Designing a minibinder against a Pectobacterium plasmid stabilization protein

A phenylalanine on a short strand, flanked by a helix and a loop, marks this site on the target, a plasmid stabilization protein from Pectobacterium. A 72-residue minibinder lays two helices across it. Nothing here is measured: all structures and outcomes are computed predictions.

Target sequence: MSSCKKSEAGRERPPDKIKLTPLAQRDLEAIYLYGLQHFNEESANTYLETIEHAFSAIRHNKIGIERKELGPGLYSFPVARHTLFFLYETDSVIVVRILHQSQGIVRHLKWL

Starting binder: NNNKGMTGGENAAKRKMMGPIRDLLKQLKMDVKELEAMIKAGIPLSPEQRQMLADYKEIIRQLEDILKKLAQ

Folding the sequences together gives this model.
């Protein structure tokens, strides 16, 4: 008999939501605009799909690097040339920032 | 236990996750290879680069664990 009462009422526990803070939404928009300016619409869309694959990975699996030094419960996950910074909440994964890896990630997170 | 908790649709969905995860792994492994090439060339890594290398290796381990579980 399974000892884990993971409550069937939990229903796969994770709701299917990735939520972006206003700052993360602006980060994602800037990424898309950069792709349009330096490449083309097809490349910009493909890059967004890559980021969505990372969203799916962190939604379905509790993974990432815990960033205790930046704040309680904060995680990071690298994808392509960017890094996702996010929180695991009960019903969702909240993406706080999406920062380019060349931007001195530690310094930019101190400005959150 | 739910040995048979998965349906045909769930198996197909899990297989669809493996490709994207392999792509993420490929990109991460290329980045690690570049950092390790710097070490082999005698170029010291900054503390930030050392942390990045450690973080990338940890994410690679996590993603490989996911692939291993999905292949079961």
């Amino acid at each position: 008999m399974s000892s884990c009462k993971k409550s069937e009422a939990g229903r796969e526990r994770p709701p299917d939501k990735i939520k972006l803070t206003p700052l993360a939404q602006r980060d994602l928009e800037a990424i898309y605009l950069y792709g349009l300016q330096h490449f083309n619409e097809e490349s910009a869309n493909t890059y967004l799909e890559t980021i969505e694959h990372a969203f799916s990975a962190i939604r379905h699996n509790k993974i990432g690097i815990e960033r205790k030094e930046l704040g309680p419960g904060l995680y990071s996950f690298p994808v392509a040339r960017h890094t996702l910074f996010f929180l695991y909440e009960t019903d969702s994964v909240i993406v706080v920032r999406i920062l380019h890896q060349s931007q001195g990630i530690v310094r930019h997170l101190k400005w959150l | 236990n739910n040995n048979k908790g998965m349906t045909g649709g769930e198996n197909a969905a899990k297989r669809k996750m493996m490709g994207p995860i392999r792509d993420l792994l490929k990109q991460l492994k290329m980045d690690v290879k570049e950092l390790e090439a710097m070490i082999k060339a005698g170029i010291p890594l900054s503390p930030e680069q050392r942390q990045m290398l450690a973080d990338y290796k940890e994410i690679i381990r996590q993603l490989e664990d996911i692939l291993k579980k999905l292949a079961q």

Each mutant is made from the template, meaning the best design so far, and judged against it. Swaps carry forward only when a mutant becomes the template.

1. Problem: Binder E58, on helix 2, rests against target I65. Is E58R a good or bad idea for binding? Solution: Bad idea; predicted binding drops. Arginine still meets I65, so the contacts do not explain the loss, though a positive charge may be unwelcome near target R67.

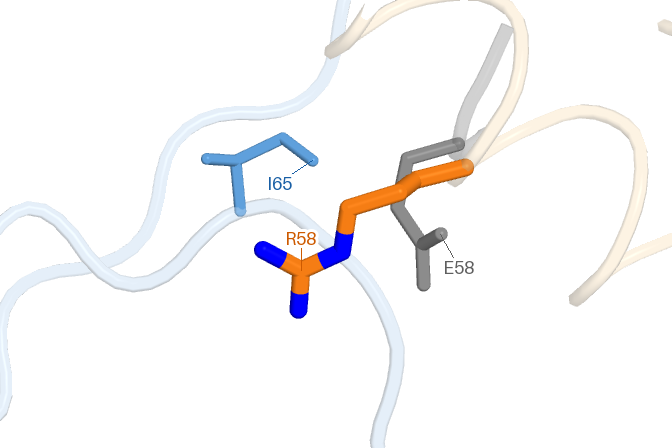
E58R beside target I65, with the old side chain gray, the new one orange and target residues blue. Throughout, dashed lines are the polar contacts of just the one model drawn; a bond that most other predictions lack is treated as absent in the text.

2. Problem: Binder L24 on helix 1 touches target V79. On helix 2, D55 meets target I65 and forms a salt bridge with R67, while L63 meets target F77. Do L24I, D55E and L63F leave the binder gripping the target better or worse than the template does? Solution: Far worse, as modelled. No reliable complex emerges. Each swap keeps its chemical class but changes shape, which suggests a snug fit somewhere among them.

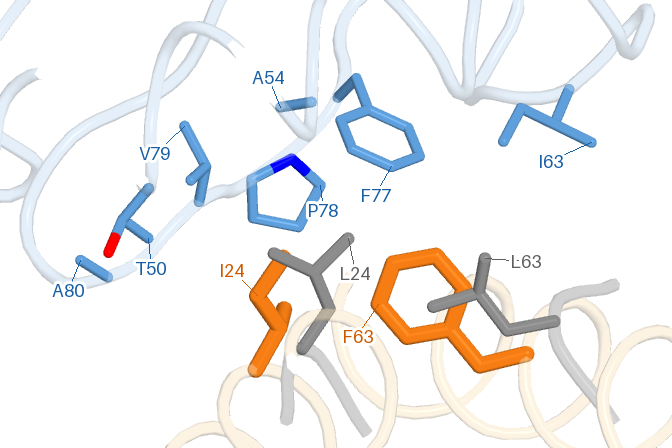
L24I and L63F among target residues including F77, P78 and V79.

3. Problem: Binder P20 on helix 1 touches target H53. On helix 2, Y56 meets target P78 and hydrogen bonds to Q101, while Q62 meets target I63 and bonds to the G64 backbone. Is it true that P20H, Y56Q and Q62W leave binding unaffected? Solution: No, predicted binding falls sharply. The binder's placement becomes uncertain. Disturbed hydrogen bonds are a plausible cause, but no single swap can be blamed.

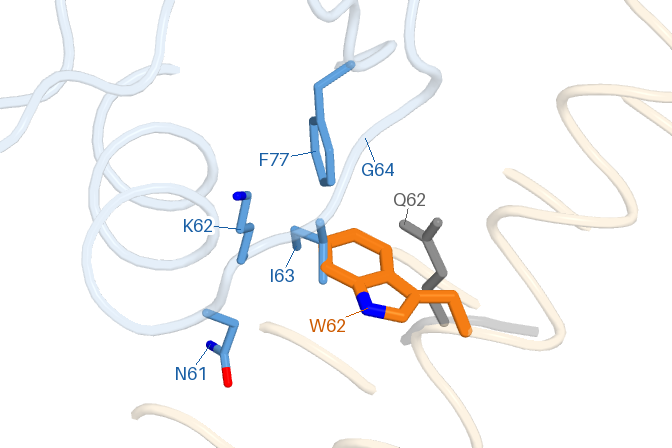
Q62W, laid onto the template's pose, near target I63, G64 and F77.

4. Problem: Binder Q27, on helix 1, lies against target A80 and hydrogen bonds to its backbone. Does Q27P push affinity up or down? Solution: Up, by a large predicted margin, and this mutant becomes the template. Proline loses the bond and only grazes A80, so the contacts do not account for the gain. Proline often bends a helix, and may here help neighboring residues settle.

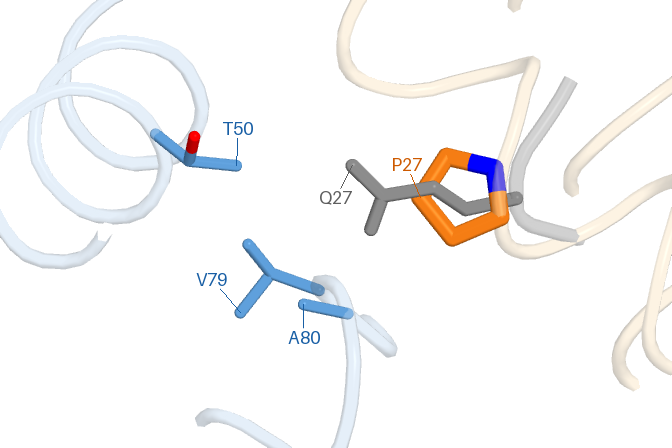
Q27P near target T50, V79 and A80.

5. Problem: On binder helix 2, I59 nestles among target G64, I65, F77 and P78; Y56 engages target P78 and Q101; and L63 touches target F77. What is the outcome of Y56T, I59L and L63F? Solution: A large predicted reduction, with no dependable binding geometry. Reshaping three neighbors probably spoils the fit over the target's strand.

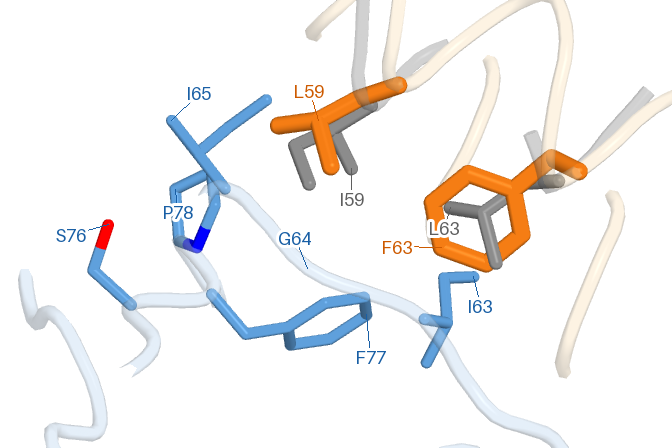
I59L and L63F facing target residues including I65, F77 and P78.

6. Problem: Consider P20E, where the binder's proline leans on target H53. Does it raise, lower or preserve binding? Solution: Preserves it, in the prediction, so the template stands. Glutamate also leans on H53, suggesting that this contact does not require a ring.

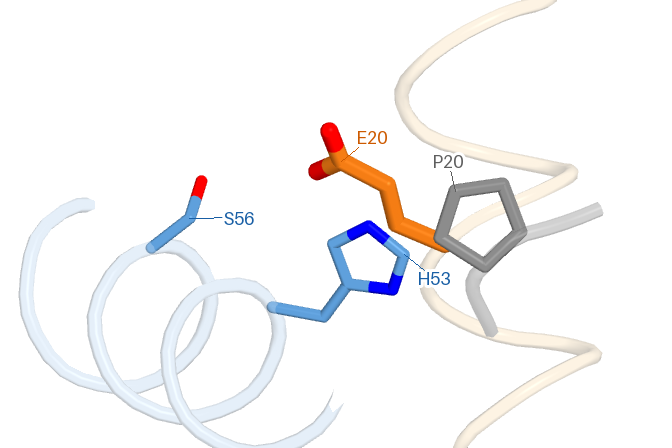
P20E beside target H53 and S56.

7. Problem: Binder Y56 covers target P78 and hydrogen bonds to Q101. Y56R: good idea or bad? Solution: Good idea; predicted affinity rises, and R56 joins the template. Arginine keeps both contacts. Its flexible stem and several hydrogen bond donors may serve the two partners more comfortably than a rigid ring.

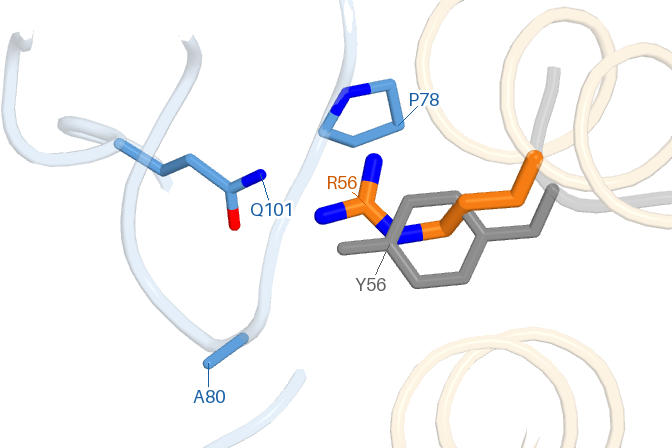
Y56R with target P78, A80 and Q101.

8. Problem: Binder P20 and D23 on helix 1 both touch target H53, while E48 on helix 2 has no regular partner. With P20E, D23I and E48L, does the mutant hold the target better or worse than the template does? Solution: Better, by prediction, and all three swaps enter the template. E20 and I23 meet H53, E20 hydrogen bonds to target S56, and L48 brushes target Q101. Binder M17 also regains its starting contact with target H60. P20E alone is neutral on the earlier template, so the added nonpolar surface may matter, but no swap is isolated as the cause.

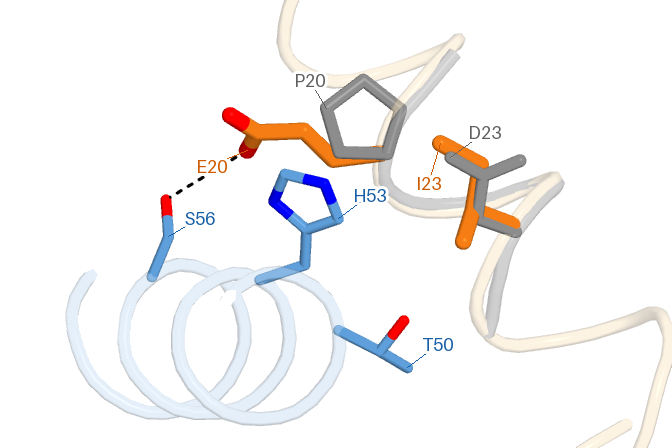
P20E and D23I near target T50, H53 and S56.

9. Problem: Binder E20 now touches target H53 and bonds to S56. Is it true that E20T leaves binding unaffected? Solution: Yes, predicted binding is essentially unchanged. Threonine touches and hydrogen bonds to H53, perhaps trading one bond for another. Binder M17 picks up target A57, while binder P27 loses target A80.

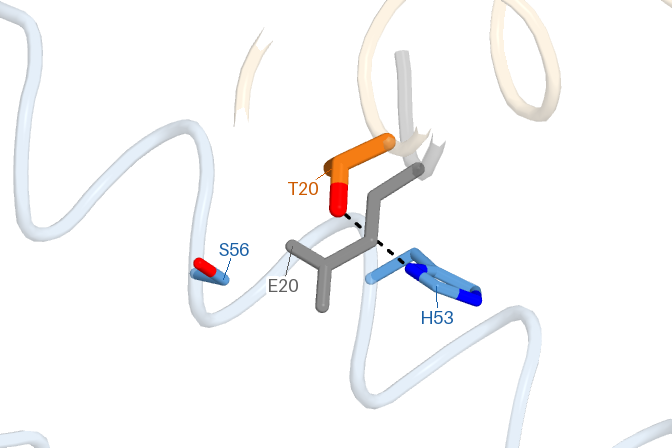
E20T beside target H53 and S56.

10. Problem: Binder M17, on helix 1, lies against target H60. In your opinion, does M17E move affinity up or down? Solution: Neither direction, the prediction suggests. Glutamate hydrogen bonds to target N61 instead, which may offset the lost packing.

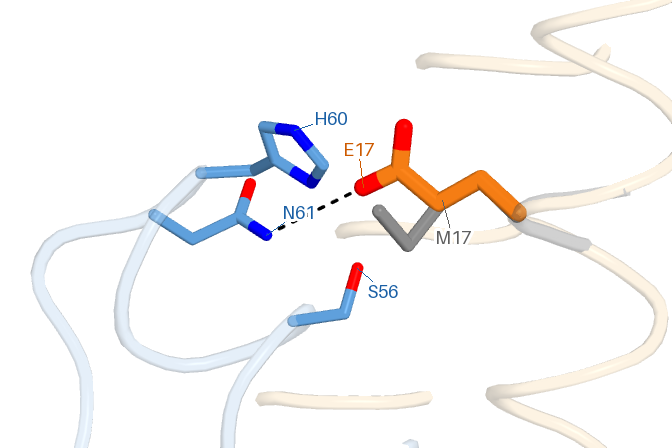
M17E near target S56, H60 and N61.

11. Problem: On binder helix 2, Q51 grazes target R67, D55 engages target I65 and R67, and Q62 holds target I63 and G64. What comes of Q51Y, D55M and Q62L? Solution: A steep reduction in predicted binding, with no trustworthy placement. Methionine cannot make the salt bridge, nor leucine the side-chain hydrogen bond, so the binder probably loses its polar anchors on the loop.

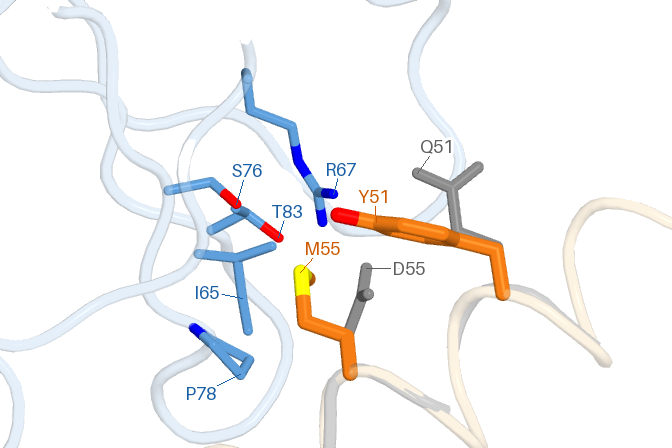
Q51Y and D55M, laid onto the template's pose, near target I65, R67 and P78.

12. Problem: Consider D31G, on binder helix 1, where aspartate just reaches target A80 and Q101. Is binding raised, lowered or preserved? Solution: Preserved, as computed. Glycine makes no lasting contact, while binder L48 settles against target S102. The aspartate seems too peripheral to contribute much.

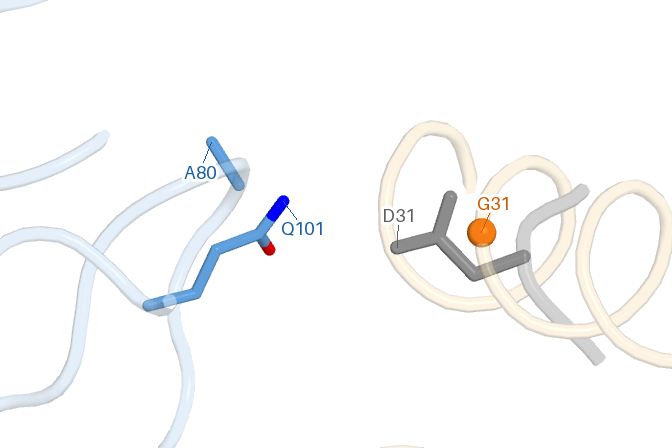
D31G near target A80 and Q101.

13. Problem: Binder E20 engages target H53 and S56, D55 meets target I65 and pairs with R67, and E58 now only skims I65. Are E20M, D55I and E58G a good idea or a bad one? Solution: Bad idea; modelled binding drops. M20 touches H53 and S56, G58 skims I65, and I55 meets target I65, R67 and P78. Binder Q51 gains a hydrogen bond to R67, but this may not repay the lost salt bridge, and glycine may also loosen the helix.

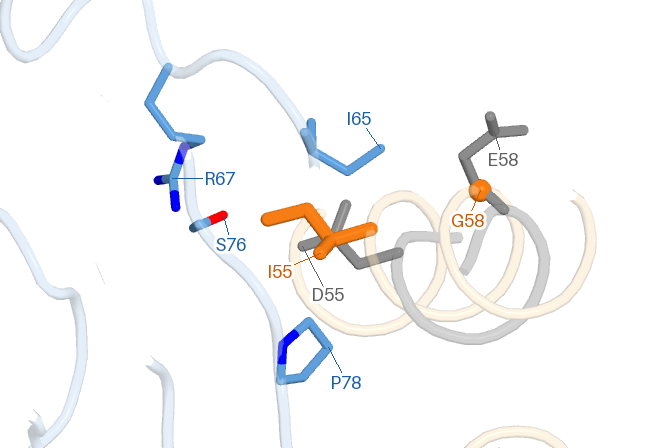
D55I and E58G with target I65, R67, S76 and P78.

14. Problem: Binder Q62 rests on target I63 and hydrogen bonds to the G64 backbone. Does Q62N bind better or worse than the template? Solution: Much worse, by prediction. Asparagine keeps the I63 contact but loses the bond. It carries the same amide on a chain one carbon shorter, so reach is the likely issue.

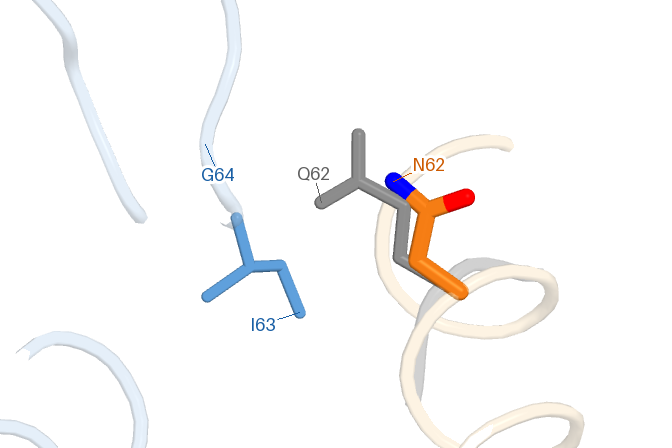
Q62N beside target I63 and G64.

15. Problem: Is it true that Q62Y, replacing that same partner of target I63 and G64, leaves binding unaffected? Solution: No, expected binding drops steeply. Tyrosine also touches I63 without bonding to G64. A smaller and a larger residue share this loss, which points to the hydrogen bond.

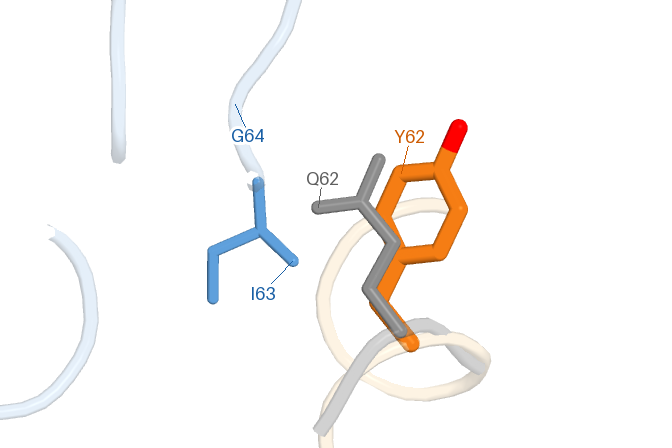
Q62Y beside target I63 and G64.

16. Problem: Binder E20 engages target H53 and S56, I23 touches H53, and I59 sits among target G64, I65, F77 and P78. Do E20K, I23S and I59G send affinity up or down? Solution: Neither, as modelled. G59 hardly reaches F77, but K20 keeps both partners and S23 hydrogen bonds to H53. Binder L24 gains target T50, binder Q62 gains F77, and binder R56 bonds to the target's A80 backbone. These additions may compensate for the missing isoleucine.

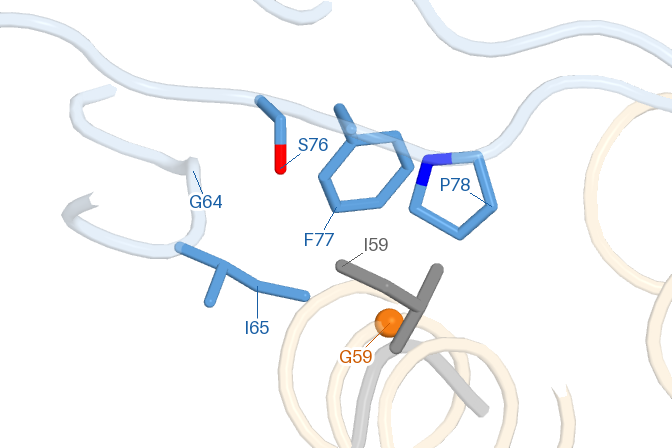
I59G among target G64, I65, S76, F77 and P78.

17. Problem: Binder D31 brushes target A80 and Q101, D55 engages target I65 and R67, and L63 lies on target F77. What is the outcome of D31M, D55R and L63V? Solution: A large predicted reduction, and no convincing complex forms. Arginine probably repels R67, and valine may fall short of F77, though their effects cannot be separated.

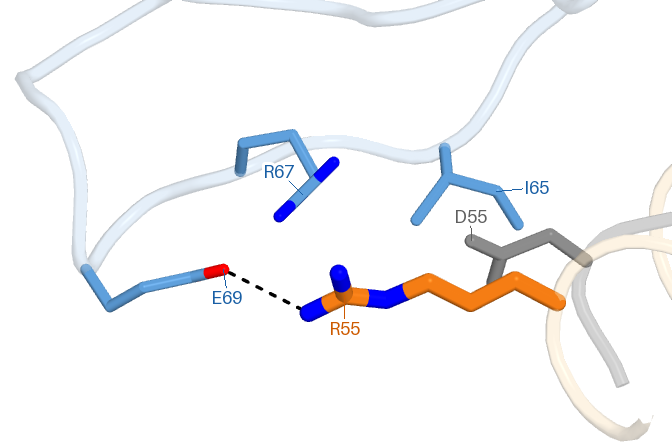
D55R near target I65, R67 and E69.

18. Problem: Consider E20L, replacing the binder glutamate that touches target H53 and bonds to S56. Does it raise, lower or preserve binding? Solution: Predicted binding is preserved. Leucine keeps only the H53 contact, so the bond to S56 appears dispensable.

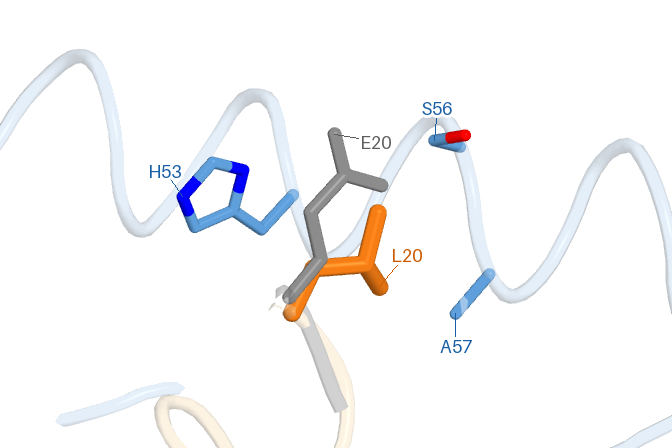
E20L near target H53, S56 and A57.

19. Problem: Binder L24 now tucks against target H53, A54 and F77. L24E: good idea or bad? Solution: Bad idea; predicted binding falls sharply, and the binder has no reliable position. The likely cost is burying a charge in a largely nonpolar spot.

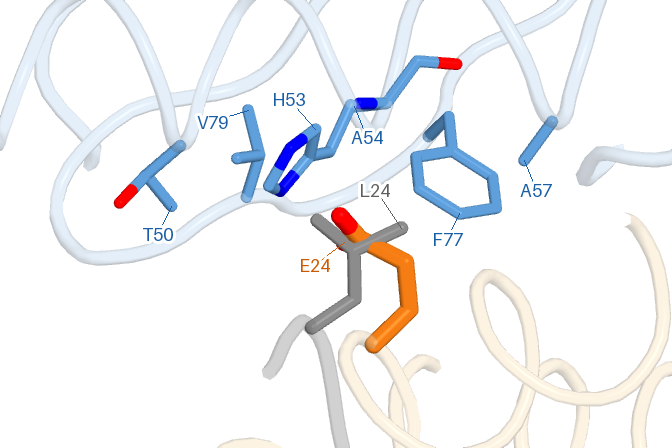
L24E among target residues including H53, A54 and F77.

The best design is mutant 8, which carries P20E, D23I, Q27P, E48L and Y56R. It has a confidently modelled interface and is predicted to bind far better than the start.

Final binder: NNNKGMTGGENAAKRKMMGEIRILLKPLKMDVKELEAMIKAGIPLSPLQRQMLADRKEIIRQLEDILKKLAQ

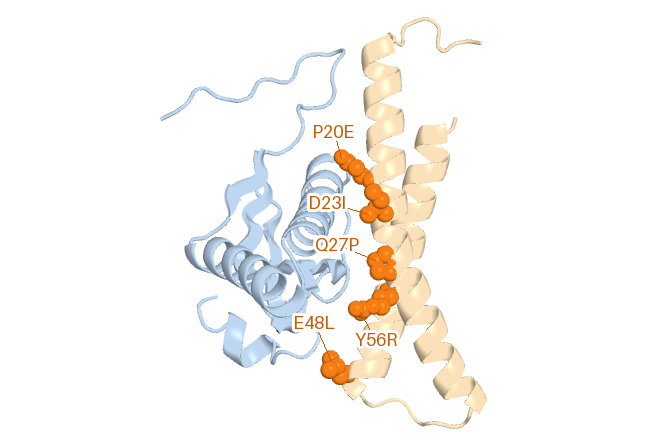
The final complex, with the target pale blue, the binder pale orange and side chains that differ from the start as orange spheres.

On binder helix 2, the predictions favor glutamine at 62, long enough to reach the target's G64 backbone, and arginine at 56, against target P78 and Q101. They also favor keeping aspartate at 55 opposite target R67 and leucine at 63 on target F77, although that evidence comes only from combined swaps. Binder I59 makes broad contact, yet its loss is tolerated in one combination.

On helix 1, they favor leucine at 24, between the target's helix and F77, and proline at 27, beside target A80. Isoleucine at 23 and, on helix 2, leucine at 48 belong to a favorable combination. Position 20 accepts varied side chains against target H53, while 17 and 31 each tolerate the one swap tested alone. The changes to avoid are a negative charge at 24, losing the hydrogen bond at 62, and probably removing the salt bridge at 55 or reshaping the leucine at 63.